# Side-chain changes in a minibinder against Paenibacillus thioredoxin

The site on this Paenibacillus thioredoxin posed a problem of mixed chemistry: a largely helical patch of nonpolar side chains lay among charged ones. A binder had to cover the nonpolar surface while accommodating the charges around it.

Target sequence: MKLPEWTEQELLRRPAVLSLDEHKEGPRYVLLVTPLCGTCQAARRMLEIVAVMDPGLRLGLADINLCRELAGAWRIESVPCLVETRGGRVLRKRYRMEGVPALREWISAGGSP

Starting binder, 71 residues: SDEPVEAVEKLRELFRDERPSMTREELREFLEAVRYLMRVFRRRSSSREALRRFERLFRRFEREIREALEA

Here is the predicted structure of the unmutated complex.
Amino acid sequence: MKLPEWTEQELLRRPAVLSLDEHKEGPRYVLLVTPLCGTCQAARRMLEIVAVMDPGLRLGLADINLCRELAGAWRIESVPCLVETRGGRVLRKRYRMEGVPALREWISAGGSP
Amino acid sequence: SDEPVEAVEKLRELFRDERPSMTREELREFLEAVRYLMRVFRRRSSSREALRRFERLFRRFEREIREALEA
């Protein structure tokens, strides 16, 4: 299954009150990429494998060139960058993918209250 | 159910689409990720019949990736 592409507006949206459903669903994980970036394509492939293994995870992609406000607000230093986010805010960032097992471990370590 | 079989088919489609752009190192990483997925699904599966079907498809897919590495 292809990962959805998310827009800057969707990613930066800060609801006035987080819904109970958003708390139940956990954070979203967005991989920030650019076109024609080989390491970004490798990272995307790894994340697509994770999606196959754990289909309940909220995973997506975004082109950083279309997300200039977000890049500044989230202090994105380089791509690829995997961001754990909730309610328009950054919880954690990861620049080194290191492979599917490391990604799954990193994701499972998140979501602490 | 056939969740592991569907997973193999999705990964085969991904491999076919991405193979022309993958380096040898990326092919090795893909192969290791597929082997890792096999181990995860074996621990999750409650149906031995479905797991055997999955393992046959997985071995065929693993061979396809390995042959790409050796070409």

All structures were modeled, and every effect on binding is a prediction drawn from them, not a measurement.

The starting binder met the target mainly through two helices. On the first, Lys10, Leu11 and Leu14 lay against the stretch of target containing Glu48, Ile49 and Val52. On the second, Phe30, Ala33, Tyr36, Leu37 and Val40 together covered the target's Ile49, Met53, Val100, Pro101 and Arg104. Binder residues Glu18, Met22 and Glu26 gathered around the target's Arg45. Each mutant was made from, and compared with, the best design up to that point, called the current lead.

## Ala7 to Tyr and Lys10 to Glu

In short, Ala7 to Tyr with Lys10 to Glu gave much worse predicted binding. In the binder's first helix, Ala7 had grazed the target's Val52 and Lys10 had rested against it. The mutant could not be placed reliably on the target. Added bulk or the reversed charge could have been responsible, and the pair did not separate them.

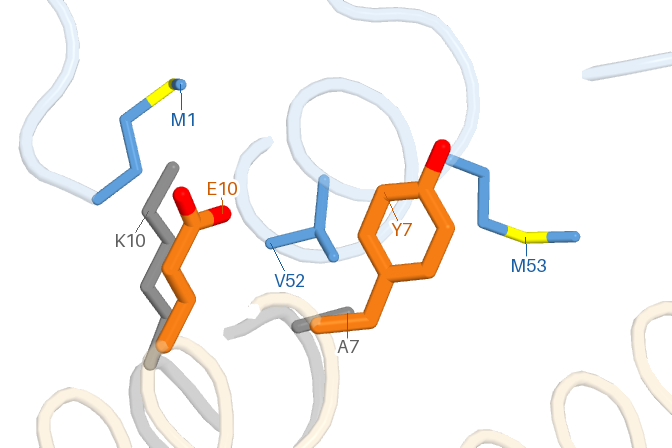
Ala7 to Tyr and Lys10 to Glu near target Met1, Val52 and Met53, with old side chains in gray, new ones in orange and target residues in blue. Here and below, any dashes link polar atoms that lie close in one sampled model; the discussion ignores those that don't recur across predictions.

## Glu26 to Asp

The Glu26 to Asp mutant was expected to bind more tightly than the current lead. Glu26, in the second helix, had touched the target's Ala42 and formed a salt bridge with its Arg45. Aspartate kept the bridge and lay against Arg45 instead of Ala42. Being one methylene shorter, it may have held the same charge pair with less flexibility to lose. The change was carried forward.

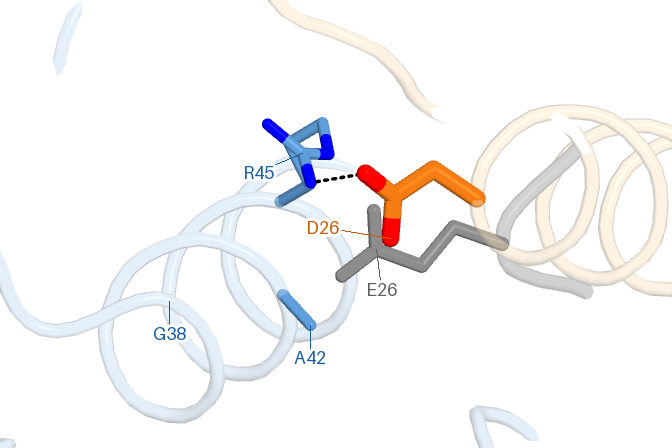
Glu26 to Asp with target Gly38, Ala42 and Arg45.

## Glu29 to Phe and Tyr36 to His

With Glu29 to Phe and Tyr36 to His, the binder was predicted to hold the target far more loosely. In the second helix, Phe29 settled against the target's Met46, which glutamate had only brushed. His36 retained the tyrosine's hydrogen bond to target Arg104 and its contact with Pro101, but no longer covered Met53 or Val100. A salt bridge from binder Arg44 to target Asp54 also disappeared. Lost nonpolar coverage was a plausible cause, although neither change was tested alone.

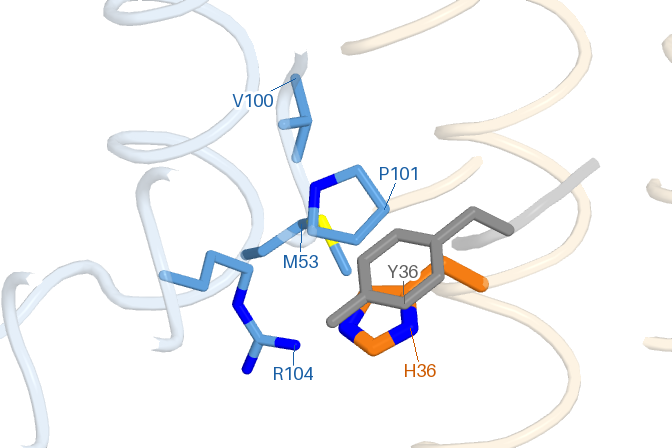
Tyr36 to His with target Met53, Val100, Pro101 and Arg104.

## Met22 to Glu

Against the current lead, Met22 to Glu was probably a much weaker binder. Met22, in the loop between the helices, had lain against the target's Arg45, and the mutant found no dependable binding position. Although glutamate can pair with arginine, the binder's Glu18 and Asp26 already did so. Another acid may have crowded like charges together while removing a nonpolar contact.

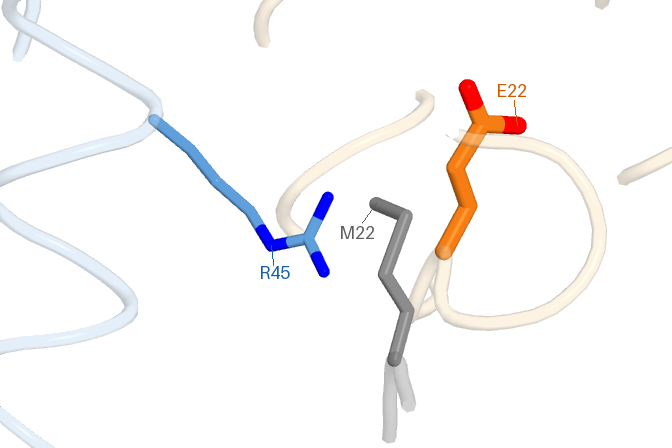
Met22 to Glu with target Arg45.

## Glu18 to Arg and Glu32 to Tyr

Predicted binding improved with Glu18 to Arg and Glu32 to Tyr. Glu18, in the first helix, had formed salt bridges with the target's Lys2, Arg44 and Arg45, but sat near the like charge of its Glu48. Arg18 instead paired with Glu48, lay along Arg45 despite their shared charge, and hydrogen-bonded to that residue's backbone. In the second helix, Glu32 had made no lasting contact, whereas Tyr32 covered target Met53, Val100 and Pro101 and hydrogen-bonded to Arg104. A ring bearing a hydroxyl seemed well matched to this nonpolar patch with a charged edge.

The binder also shifted on the target. Its Leu14 took over contact with target Ile49 from Leu11, its Glu29 reached target Val100, and its Met22 and Asp26 no longer lay against target Arg45. The gain could not be assigned to either change, and both were carried forward.

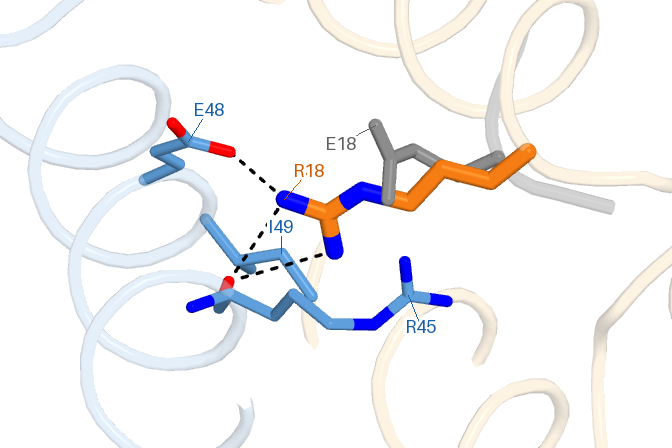
Glu18 to Arg with target Arg45, Glu48 and Ile49, the old binder overlaid on the new pose.

## Glu29 to Pro

For Glu29 to Pro, the prediction was essentially no change in binding. Glu29 had lain against the target's Gly99 and Val100 and hydrogen-bonded to the Val100 backbone. Proline kept only the nonpolar contact with Val100, and the salt bridge from binder Asp26 to target Arg45 was lost. The contacts did not explain why these losses cost so little. The current lead was retained.

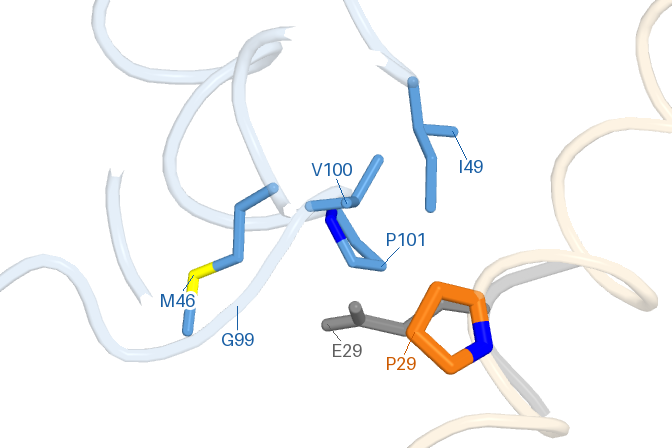
Glu29 to Pro with target Met46, Ile49, Gly99, Val100 and Pro101.

## Ala7 to Phe

One would expect the Ala7 to Phe mutant to bind far more weakly than the current lead. Alanine had only skimmed the target's Val52, and with phenylalanine no convincing complex emerged. Together with the earlier tyrosine mutant, this suggested that the position had little room for an aromatic ring, even beside a nonpolar target residue.

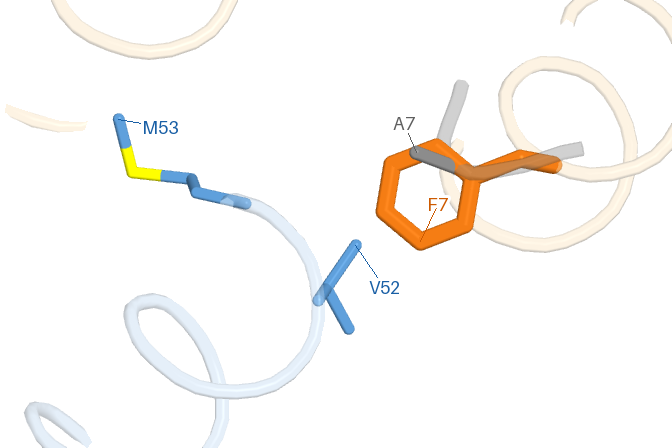
Ala7 to Phe with target Val52 and Met53, the mutant overlaid on the earlier design's pose.

## Ala33 to Glu

Ala33 to Glu left the binder with a far looser predicted hold on the target. Ala33 sat in the second helix between Tyr32 and Tyr36, with its methyl group against the target's Met53. The mutant had no reliable docking position, probably because a longer, charged side chain could not fit into this close nonpolar contact.

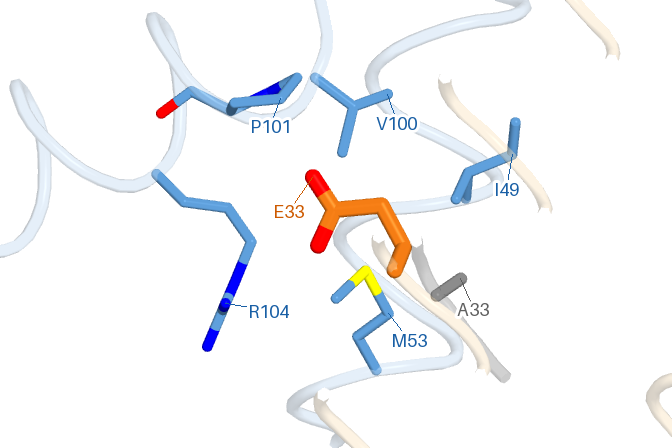
Ala33 to Glu with target Ile49, Met53, Val100, Pro101 and Arg104, the mutant overlaid on the earlier design's pose.

## Lys10 to Asp

Relative to the current lead, Lys10 to Asp was predicted to be much the weaker binder. Aspartate still touched the target's Val52, as lysine had, so the contacts alone did not account for the drop. Lysine's long aliphatic stem or its positive charge may have mattered, or aspartate may have supported the first helix less well.

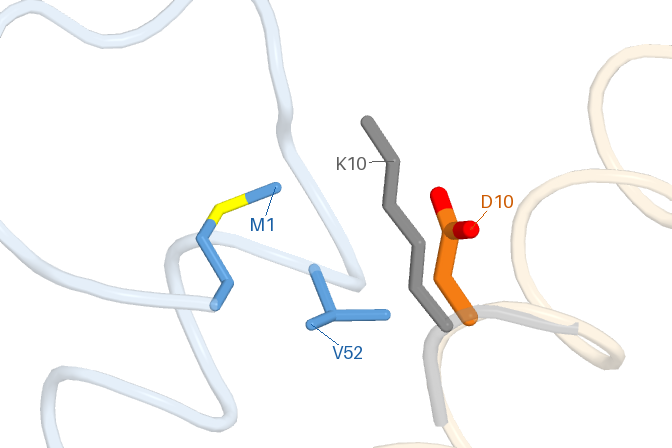
Lys10 to Asp with target Met1 and Val52.

## Arg18 to Val and Tyr36 to His

Modeled binding worsened with Arg18 to Val and Tyr36 to His. Val18 touched the target's Arg45, Met46 and Ile49, but gave up the salt bridge to Glu48 and the backbone hydrogen bond. His36 made no steady contact, where tyrosine had engaged target Met53 and Arg104. The binder moved, and its Asp26 lost the salt bridge to target Arg45. Both His36 mutants had now fared poorly, though each carried a second change.

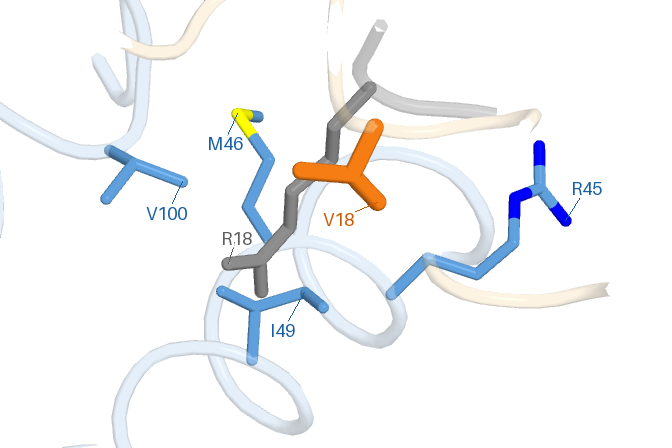
Arg18 to Val with target Arg45, Met46, Ile49 and Val100, the old binder overlaid on the new pose.

## Lys10 to Trp and Ser21 to Trp

The forecast for Lys10 to Trp with Ser21 to Trp was much worse binding. Trp10 kept contact with the target's Val52 and added Met1. In the loop, Ser21 had brushed target Arg45, but Trp21 found no stable partner. Binder Leu14 also lost contact with target Ile49. Either ring may have disturbed the fit; like the acids tried at position 10, tryptophan also removed the lysine's positive charge.

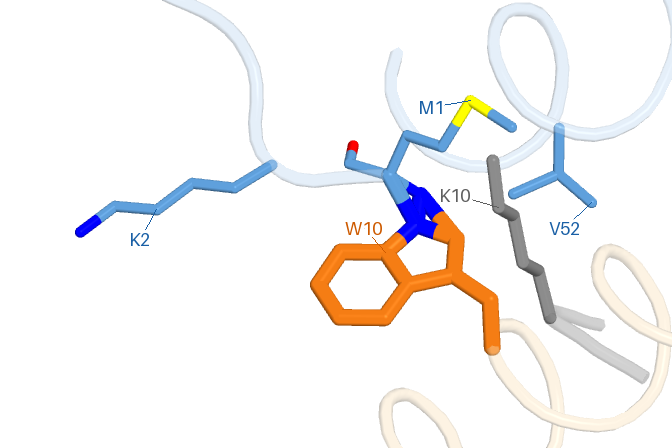
Lys10 to Trp with target Met1, Lys2 and Val52.

## Ser21 to Gln and Ala33 to Arg

The mutant combining Ser21 to Gln and Ala33 to Arg was expected to bind far more weakly. It gave no trustworthy complex. Ser21 had been marginal to target Arg45, whereas Ala33 had sat directly against target Met53. Given the glutamate result, position 33 was the likelier cause, with a long side chain of either charge apparently fitting poorly, but Gln21 could not be excluded.

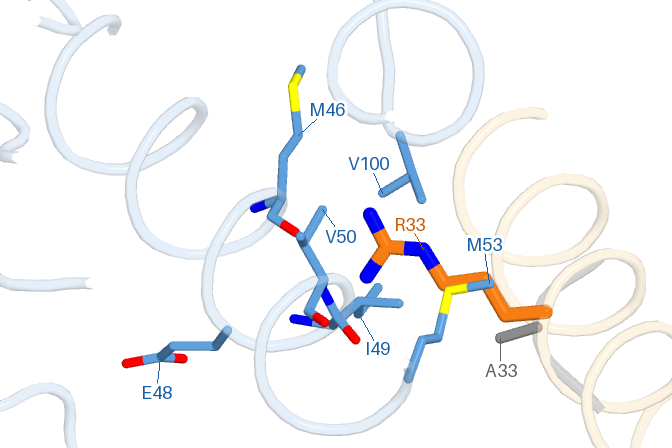
Ala33 to Arg with target Met46, Glu48, Ile49, Val50, Met53 and Val100, the mutant overlaid on the earlier design's pose.

## Leu14 to Glu and Glu29 to Tyr

With Leu14 to Glu and Glu29 to Tyr, the binder's predicted grip was much looser. Leu14 had covered the target's Glu48 and Ile49, Glu29 had met its Gly99 and Val100, and the mutant could not be positioned with confidence. Glu14 would have brought a negative charge against both an acid and a nonpolar residue, while Tyr29 may have been too large beside the target backbone. Their effects were not separable.

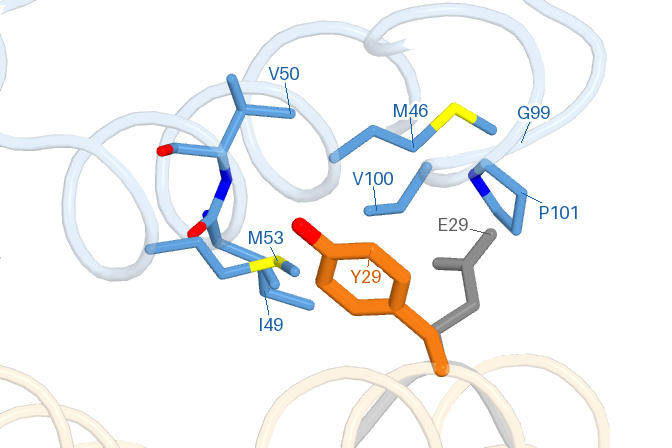
Glu29 to Tyr with target Met46, Ile49, Val50, Met53, Gly99, Val100 and Pro101, the mutant overlaid on the earlier design's pose.

## Glu29 to Asp

Compared with the current lead, Glu29 to Asp was probably the stronger binder. Aspartate preserved the contacts with target Gly99 and Val100 and the hydrogen bond to the Val100 backbone, so no new interaction explained the gain. A compact side chain may have suited this close approach, consistent with the tolerance of proline and the poor showing of both mutants with an aromatic ring here. The change was carried forward.

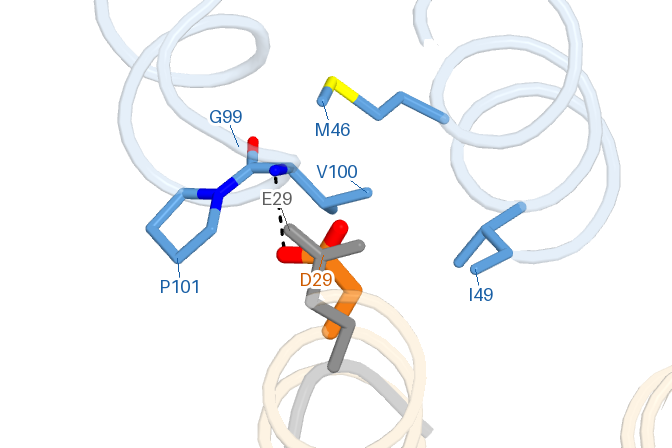
Glu29 to Asp with target Met46, Ile49, Gly99, Val100 and Pro101.

## Leu14 to Asp and Tyr36 to Lys

Predicted binding fell sharply with Leu14 to Asp and Tyr36 to Lys. No credible bound arrangement was found. Aspartate replaced the leucine that had covered target Glu48 and Ile49, and lysine replaced the ring that had engaged target Met53 and Arg104. Each plausibly traded nonpolar contact for repulsion, from Glu48 and Arg104 respectively, so either could have sufficed.

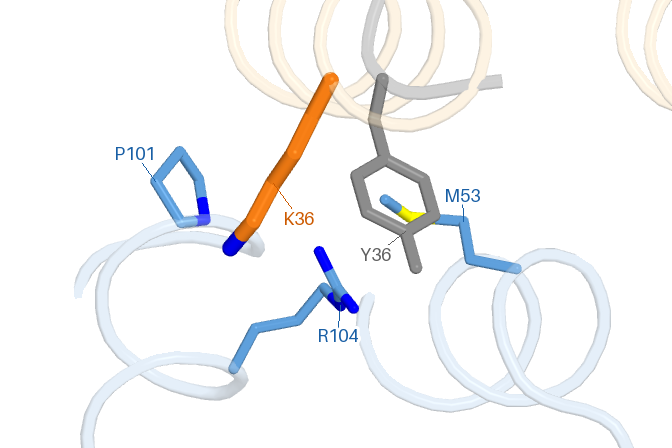
Tyr36 to Lys with target Met53, Pro101 and Arg104, the mutant overlaid on the earlier design's pose.

## Asp17 to His and Arg18 to Tyr

In brief, Asp17 to His with Arg18 to Tyr likely left binding unchanged. Position 17, in the first helix, had no steady target contact before or after. Tyr18 lay against the target's Arg45 and Glu48 and hydrogen-bonded to Glu48. The lost salt bridge may have been offset by ring contact and relief of the repulsion from Arg45. The current lead was kept.

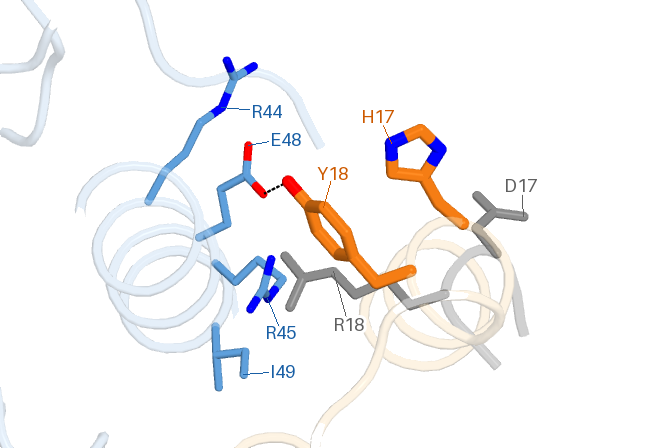
Asp17 to His and Arg18 to Tyr with target Arg44, Arg45, Glu48 and Ile49.

## Ser1 to Ala and Arg18 to Phe

The Ser1 to Ala and Arg18 to Phe mutant was expected to bind about as tightly as the current lead. The binder's N-terminal residue made no lasting target contact in either form. Phe18 spread across target Arg45, Glu48 and Ile49, and binder Asp26 again lay against Arg45. Since phenylalanine carries neither charge nor hydroxyl, broad contact could apparently substitute for polar bonds at position 18. Neither change was adopted.

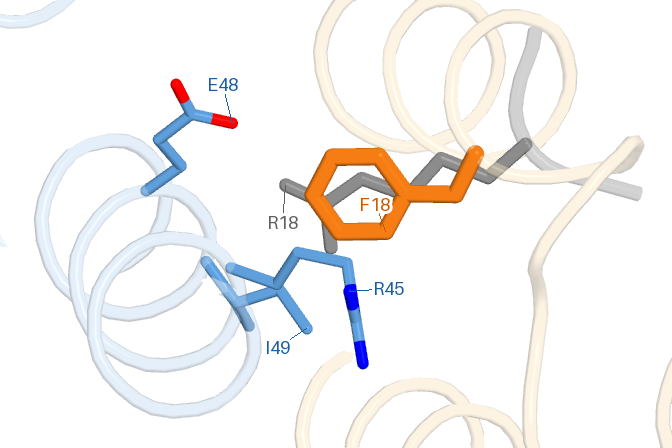
Arg18 to Phe with target Arg45, Glu48 and Ile49.

## The resulting design

The best design overall combined Glu18 to Arg, Glu26 to Asp, Glu29 to Asp and Glu32 to Tyr. It was predicted to bind far better than the starting binder, with a confidently modeled interface.

Final sequence: SDEPVEAVEKLRELFRDRRPSMTREDLRDFLYAVRYLMRVFRRRSSSREALRRFERLFRRFEREIREALEA

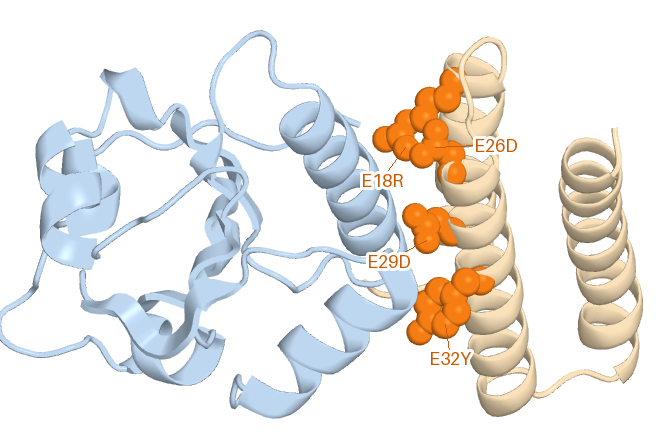
The whole final complex, with the target in pale blue, the binder in pale orange and side chains that differ from the start as orange spheres.

## What this target wanted from a binder

The predictions favored nonpolar coverage at the center of the site. Binder Lys10 and Leu11 covered target Val52, while Leu14 and Phe30 covered target Ile49. Tyr32 and Tyr36 each met target Met53 and hydrogen-bonded to Arg104, with a small alanine at position 33 between them. At the edges, short acids were preferred: Asp26 paired with target Arg45, and Asp29 met the backbone of target Val100. Position 18 accepted a large side chain able to span target Arg45 and Glu48, with arginine, tyrosine and phenylalanine performing similarly.

Single changes argued against an aromatic ring at binder position 7, aspartate in place of Lys10, and glutamate at 33 or, in the earlier pose, at 22. Paired changes suggested, less certainly, avoiding acids at 14, aromatic rings at 29, arginine at 33, and histidine or lysine at 36. Overall, the models favored keeping the central contacts nonpolar and closely fitted, with charged groups placed at the rim where they had partners.